# Designing a minibinder for a Bacteroidales helix-turn-helix protein

The target is a helix-turn-helix protein from Bacteroidales.

Target sequence: MKTNRIMDDIRSTISPEMKLQMELSVAIANRIYDILEEKGMSQKDFARLMGKTETEVSRWLSGTHNLTMATICKISAALNADVVKVADRELEPACV

Starting binder: GKRFLTFKEFREKARELVEFIKSLPPEERKKALESMEEKIKSEKAKAHFKKFAKLVLDPNSPVSDEMVDRFMIIIVLN

Predicted starting complex, target first:
């Protein structure tokens, strides 16, 4: 099918770093949605909490938006919940 | 080596393909979506595809940023 061939061509031209960036953006958006659901907050409530419009928040949560670290931290503080953590750097030498 | 797309170029190409799919007659649009669905293996991508397909098949939904965003995510996650 012509659409599938075009899709495959696009996928072949996406850099590894763009793929990782979008995967991370989607994961962050999903994490924020999970926190909002847990707290019983609508996206409208979230926009109000952050002092933003619903449109601005919708863009943040689109999965294609490059959120700054500063913005991620503001969200985490406002929701009193972790959004992003650095991967574990712990090396357990007990087996060595 | 081969040049990779910038994010802007990726979004432009994704939008063009969504516009093309949306322009198809209803039966051909449904066939294109079914063909795309057959190639989606990732469960996360399938979830985005369901929402994408619902929007694309809705005759009252013009091409939107949401459609394009979901399509870009499907491409990346699959």
């Amino acid at each position: 099918m012509k659409t599938n061939r075009i899709m495959d061509d696009i996928r072949s031209t996406i850099s590894p770093e763009m793929k990782l960036q979008m995967e991370l953006s989607v994961a962050i958006a999903n994490r924020i949605y999970d926190i909002l659901e847990e707290k019983g907050m609508s996206q409208k409530d979230f926009a109000r909490l952050m002092g933003k419009t619903e449109t601005e928040v919708s863009r943040w949560l689109s999965g294609t938006h490059n959120l700054t670290m500063a913005t991620i931290c503001k969200i985490s503080a406002a929701l009193n919940a972790d959004v992003v953590k650095v991967a574990d750097r712990e090396l357990e030498p007990a087996c060595v | 080596g081969k040049r990779f797309l910038t994010f802007k170029e990726f979004r432009e190409k994704a939008r063009e393909l969504v516009e093309f799919i949306k322009s198809l007659p209803p039966e051909e649009r449904k066939k294109a979506l079914e063909s795309m669905e057959e190639k989606i293996k990732s469960e996360k991508a399938k979830a985005h595809f369901k929402k994408f397909a619902k929007l694309v098949l809705d005759p009252n939904s013009p091409v939107s940023d949401e459609m394009v965003d979901r399509f870009m995510i499907i491409i990346v996650l699959n």

All structures and binding effects here are computed rather than measured, so they may be mistaken.

## 1. K2R/L5D

Problem: What does K2R/L5D do in the binder's opening loop?

Solution: Predicted affinity falls sharply, so the starting binder remains the parent sequence. Binder Leu5 lies against target Thr13 and shares a backbone hydrogen bond with it, whereas Asp5 holds no lasting contact. Arg2, like Lys2, only grazes the target. Loosening the loop from Thr13 is a plausible cause, though neither change is tested alone.

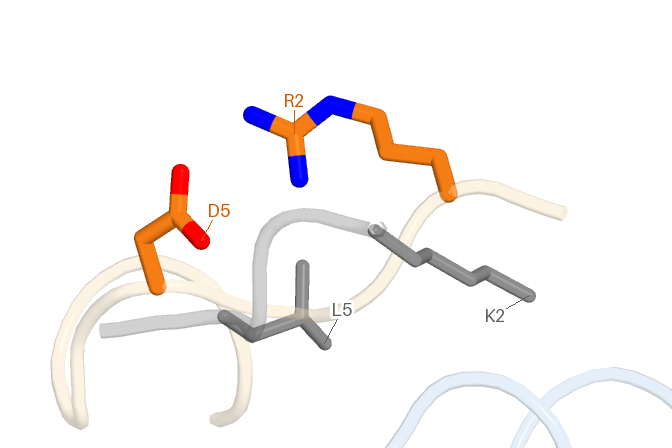
K2R/L5D with the old binder overlaid on the new pose, old side chains gray and new ones orange; target residues, blue in close-ups, are too distant to appear. Each close-up shows one of several predicted models, with close polar atoms joined by dashes; the description keeps to bonds found in a majority of the models.

## 2. K13V/D69L

Problem: How does K13V/D69L fare, with changes in helices 1 and 4?

Solution: This candidate is expected to be a much weaker binder and is dropped. Binder Val13 touches target Ile10 as Lys13 does. Leu69 still meets target Thr64, but its hydrocarbon side chain cannot make Asp69's hydrogen bond, which may account for part of the loss.

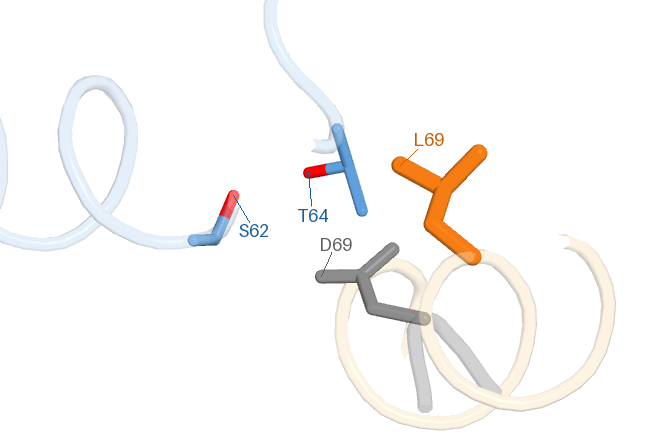
D69L with target Ser62 and Thr64.

## 3. F7M/I75L

Problem: What follows from exchanging hydrophobic residues in F7M/I75L?

Solution: The predicted effect is positive, and this becomes the parent sequence. Binder Phe7 rests against target Thr64, while the flexible Met7 reaches target Met18 and Met22, perhaps a better nonpolar match. Binder Arg11 gains a hydrogen bond to Thr64. In helix 4, Leu75 retains Ile75's contacts with target Met7 and Arg11, though not Ile10 in this model. Either change could be responsible.

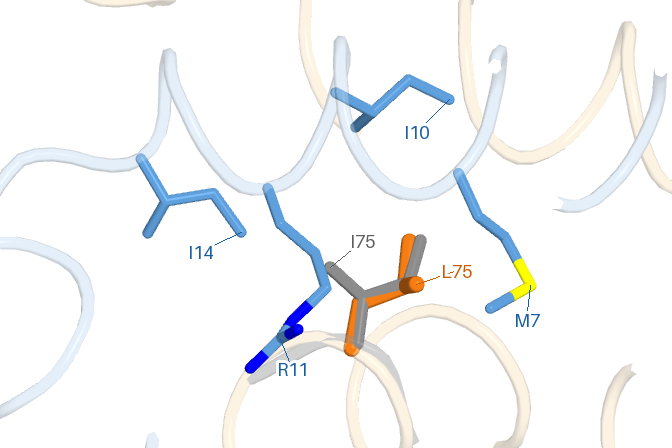
I75L with target Met7, Ile10, Arg11 and Ile14.

## 4. K13A/A14T

Problem: How do the adjacent helix 1 changes K13A/A14T affect binding?

Solution: They are predicted to boost binding, and both enter the parent sequence. Binder Ala13 keeps Lys13's contact with target Ile10, and Thr14 only brushes that residue, as Ala14 does. Binder Leu17 now reaches Ile10 too. Removing a long, charged side chain may let the helix settle against this nonpolar spot, although Thr14 could also contribute.

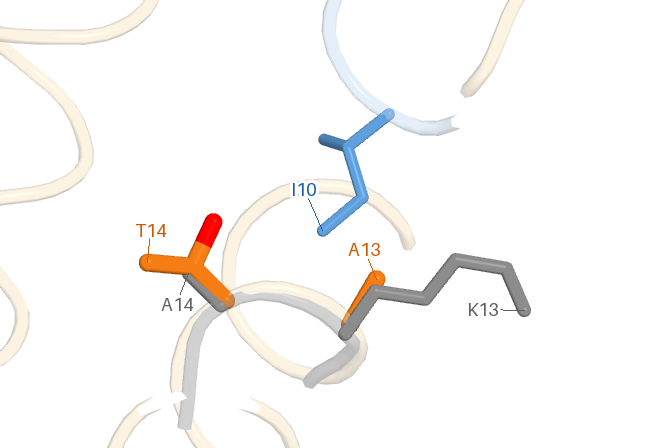
K13A/A14T with target Ile10.

## 5. M7Y/L75E

Problem: What happens when M7Y/L75E adds polar groups to the interface?

Solution: The predicted loss is large, and the parent sequence stays. Binder Tyr7 gives up target Met18 and Met22 for a hydrogen bond to the Thr64 backbone, while binder Arg11 loses its bond to Thr64. Glu75 keeps target Met7 but lacks Leu75's contacts with Ile10 and Arg11. A carboxylate probably suits this largely nonpolar patch poorly.

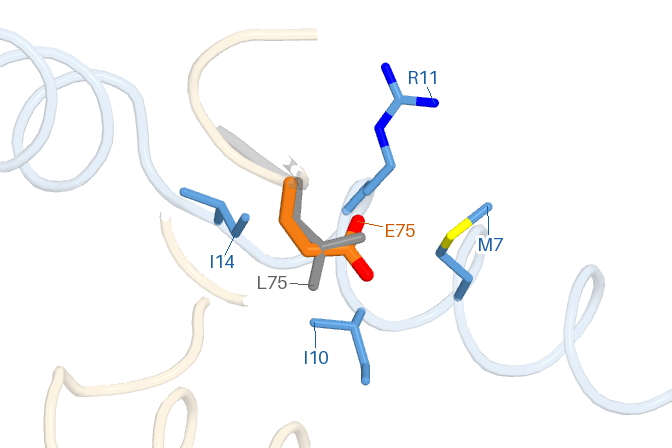
L75E with target Met7, Ile10, Arg11 and Ile14.

## 6. R11K/L17N

Problem: Where does R11K/L17N in helix 1 leave the binder?

Solution: Predicted affinity falls, so the candidate is set aside. Binder Lys11 preserves Arg11's charge but not its hydrogen bond to target Thr64. Binder Leu17 spans target Thr3, Ile6, Met7 and Ile10, while the polar Asn17 reaches only the isoleucines. Both losses could matter.

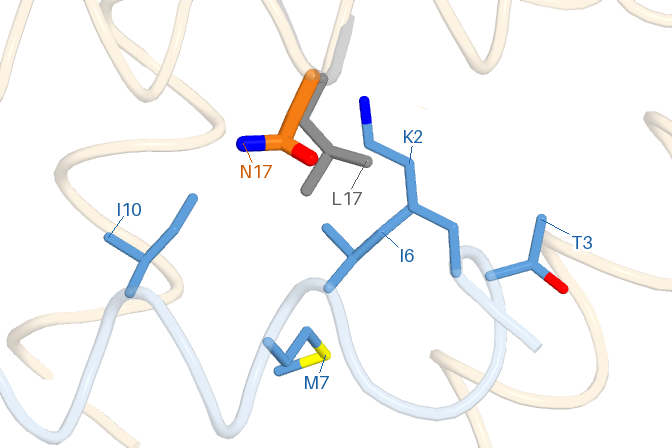
L17N with target Lys2, Thr3, Ile6, Met7 and Ile10.

## 7. R11L/L77I

Problem: What is the effect of R11L/L77I?

Solution: It is strongly negative in the prediction, and neither change is kept. The binder cannot be placed reliably, so its new contacts are unknown. Leucine cannot supply binder Arg11's hydrogen bond to target Thr64. Binder Leu77 only skims target Lys19 and Glu23, though a β-branched isoleucine might disturb the end of helix 4.

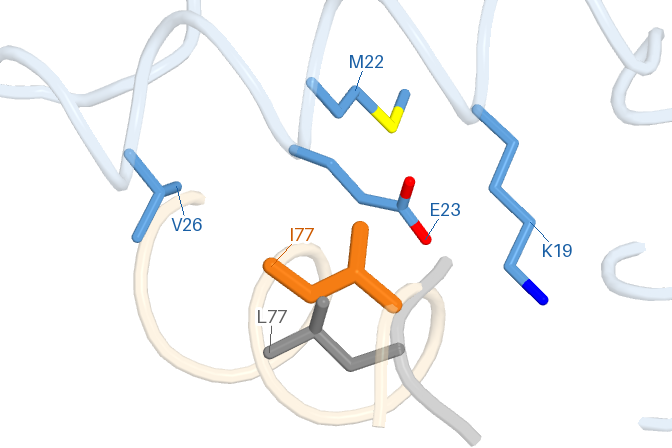
L77I with target Lys19, Met22, Glu23 and Val26.

## 8. L5N/I21W

Problem: How does the binder respond to L5N/I21W?

Solution: The pair is predicted to diminish binding greatly and is discarded. The pose shifts: binder Asn5 hydrogen-bonds to target Ser15, leaving Leu5's place at Thr13. Binder Phe4 gains backbone bonds but no longer lies against target Ser15 and Pro16. Trp21, like Ile21 in helix 1, makes only glancing contact. As with Asp5, a small polar residue may anchor the loop poorly.

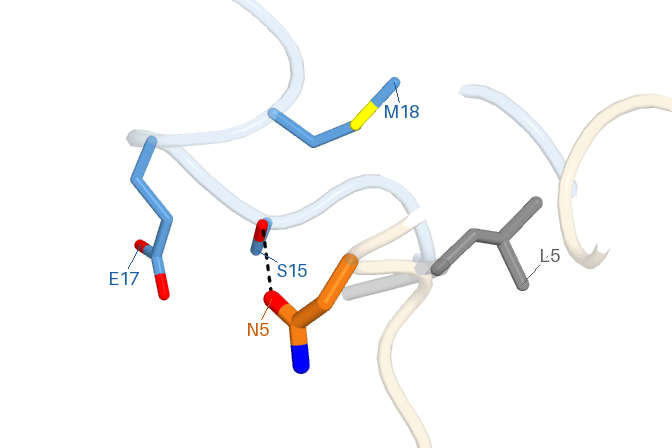
L5N with target Ser15, Glu17 and Met18, the old binder overlaid on the new pose.

## 9. A13K/D69N

Problem: What comes of A13K/D69N, which restores a lysine and neutralizes an aspartate?

Solution: Predicted affinity falls steeply, and the parent sequence stands. Binder Asn69 keeps Asp69's hydrogen bond to target Thr64, and Lys13 still touches target Ile10. However, binder Leu17 leaves Ile10 and binder Arg11 loses Thr64. The longer lysine may be unsettling helix 1.

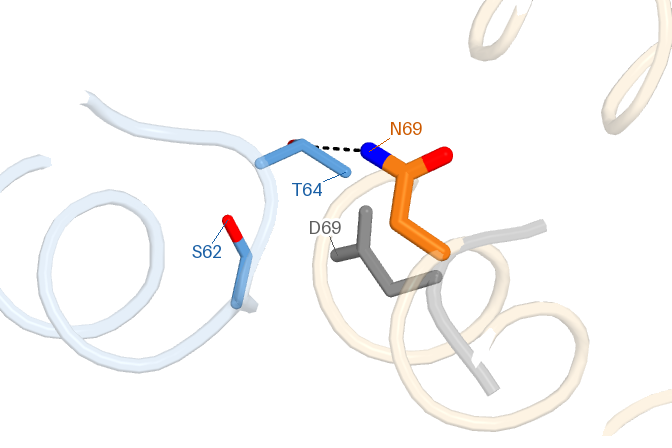
D69N with target Ser62 and Thr64.

## 10. M36K/I73F

Problem: How does M36K/I73F in helices 2 and 4 compare with the parent sequence?

Solution: A far weaker binder is expected, and it is not retained. Its position on the target is too uncertain to interpret. In the parent sequence, binder Met36 meets target Met7, and Ile73 fits against target Val26, Gly63 and Thr64. Lysine could bring charge to a nonpolar contact, and phenylalanine could crowd the target's loop.

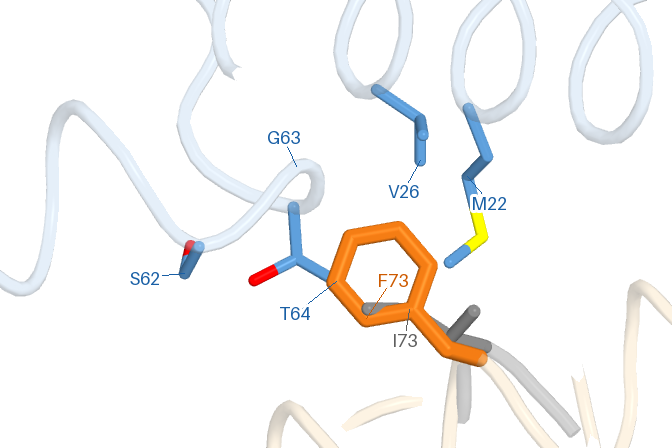
I73F with target Met22, Val26, Ser62, Gly63 and Thr64.

## 11. K39D/D69N

Problem: What does K39D/D69N do by reversing one charge and removing another?

Solution: Predicted affinity is essentially unchanged, so the parent sequence remains. In helix 2, Asp39 replaces Lys39's salt bridge to target Asp8 with a nearby like charge, but hydrogen-bonds to target Asn4. Binder Asn69 keeps the bond to target Thr64 and adds contact with Ser62. The salt bridge seems dispensable, and the tolerance of D69N here points toward A13K as the trouble in candidate 9.

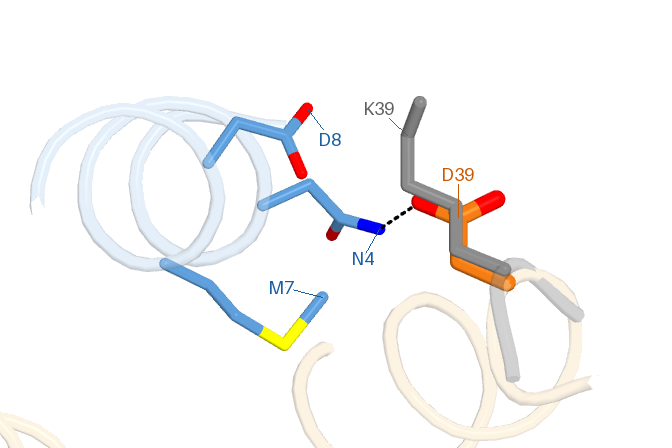
K39D with target Asn4, Met7 and Asp8.

## 12. F10E/A13I

Problem: What results from F10E/A13I in helix 1?

Solution: The result is a large predicted loss, with no dependable binding pose, and the candidate is dropped. Binder Phe10 normally covers target Ile10, Ile14, Met18 and Met22, where burying a glutamate would probably be costly. Ile13 also adds bulk where Ala13 meets target Ile10, so the cause is not isolated.

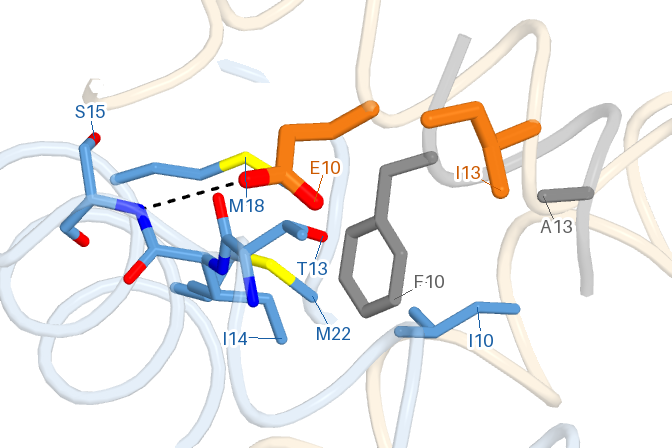
F10E/A13I with target Ile10, Thr13, Ile14, Ser15, Met18 and Met22.

## 13. T14S/K39N

Problem: How does T14S/K39N, with its smaller polar side chains, perform?

Solution: The predicted effect is strongly negative, so neither change carries forward. Binder Ser14 loses Thr14's faint contact with target Ile10, and binder Ala13 and Arg11 lose Ile10 and Thr64 respectively. Asn39 trades the salt bridge to target Asp8 for a hydrogen bond to Asn4. Since Asp39 makes a similar trade without apparent cost, T14S is the likelier cause, perhaps through the seating of helix 1.

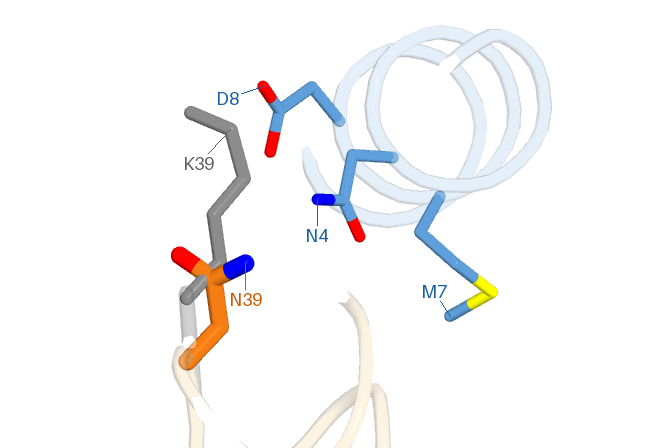
K39N with target Asn4, Met7 and Asp8.

## 14. F20K/L75E

Problem: What happens when F20K/L75E replaces hydrophobic residues with charged ones?

Solution: Predicted affinity falls a long way, leaving the parent sequence in place. In helix 1, Lys20 loses Phe20's contacts with target Lys2 and Thr3 and merely skims Ile6. Binder Glu75 forms a salt bridge with target Arg11 but again leaves Ile10. The ion pair apparently cannot offset the lost nonpolar contact.

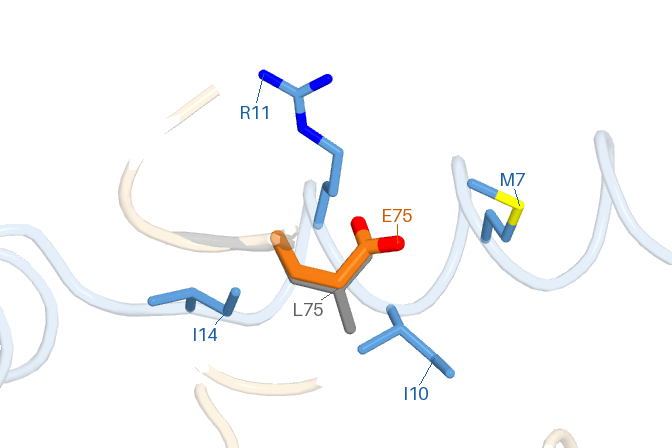
L75E with target Met7, Ile10, Arg11 and Ile14.

## 15. L5Y/F71M

Problem: How does L5Y/F71M, in the opening loop and helix 4, affect binding?

Solution: This candidate is expected to be a stronger binder and becomes the parent sequence. Binder Tyr5 preserves Leu5's close contact and backbone bond with target Thr13, unlike Asp5 and Asn5. Met71 gives up Phe71's contact with target Met7. Binder Phe20 gains target Ile6 and Met36 gains Thr3, but other contacts disappear, so the contacts do not clearly explain the gain.

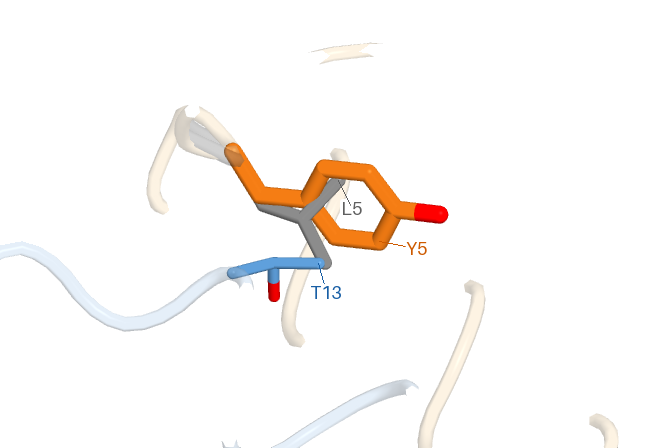
L5Y with target Thr13.

## 16. I21F/M36F

Problem: What do the added aromatic rings of I21F/M36F do?

Solution: They are predicted to diminish binding and are not kept. Binder Phe21 meets target Thr3 more fully than Ile21 does. Phe36 keeps target Met7 but loses Met36's contact with Thr3, and binder Phe20 leaves target Ile6. Rigid rings may fit this corner less well.

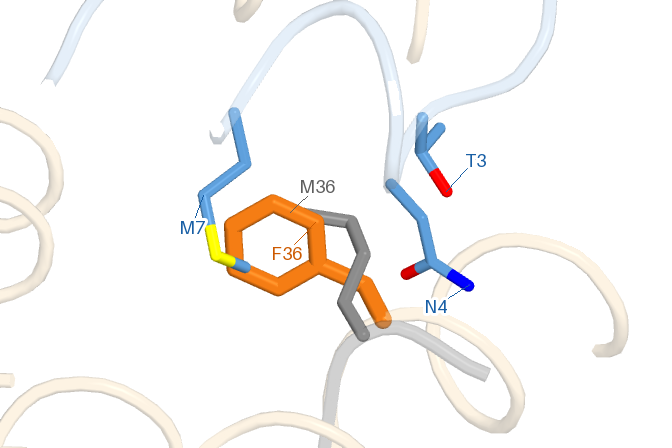
M36F with target Thr3, Asn4 and Met7.

## 17. F4Y/M7A

Problem: What is the effect of F4Y/M7A?

Solution: The predicted effect is about neutral, and the parent sequence stays. Binder Tyr4 follows target Thr13 through Pro16 just as Phe4 does. Ala7 loses Met7's contact with target Met22 and only grazes Met18, while binder Arg11 loses its bond to target Thr64. Those contacts may be dispensable, unless Tyr4 compensates.

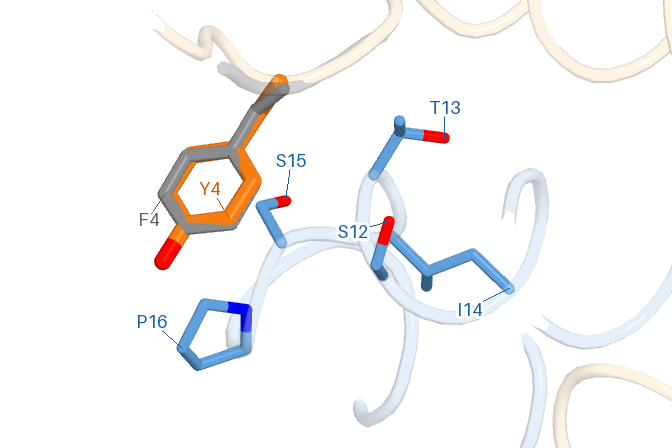
F4Y with target Ser12, Thr13, Ile14, Ser15 and Pro16.

## What this target wants from a binder

The best design is candidate 15, carrying L5Y/F7M/K13A/A14T/F71M/I75L. It is predicted to bind far better than the starting binder, with a confidently modelled interface.

Final binder: GKRFYTMKEFREATRELVEFIKSLPPEERKKALESMEEKIKSEKAKAHFKKFAKLVLDPNSPVSDEMVDRMMIILVLN

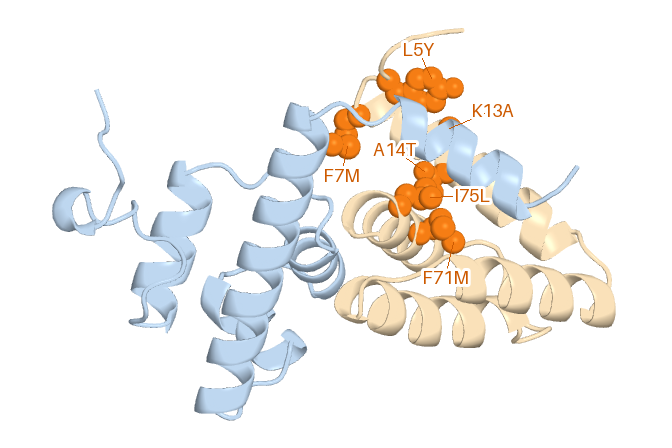
The final complex, with the target pale blue, the binder pale orange and side chains that differ from the start as orange spheres.

Because the changes come in pairs, preferences at single positions are inferences. The predictions chiefly favor hydrophobic cover for target Ile6, Met7, Ile10, Ile14, Met18 and Met22, supplied by binder Phe10, Leu17, Phe20, Met36, Leu75 and Val76. Binder Met7 joins them, though alanine appears tolerable there. Beside target Ile10, the favored binder pairing is a small Ala13 with Thr14.

In the binder's opening loop, the predictions favor an aromatic residue at position 4 along target Thr13 to Pro16, and tyrosine or leucine at position 5 to maintain the backbone bond with Thr13. Around target Thr64, they favor binder Ile73, Arg11 and a hydrogen-bonding aspartate or asparagine at position 69. Binder position 39 does not seem to need a salt bridge.

The predictions disfavor candidates with charged or small polar residues at binder positions 5, 10, 17, 20, 36 or 75, bulkier residues at 13, or phenylalanine at 36 or 73. Here, new hydrogen bonds and salt bridges generally fail to make up for lost hydrophobic contact.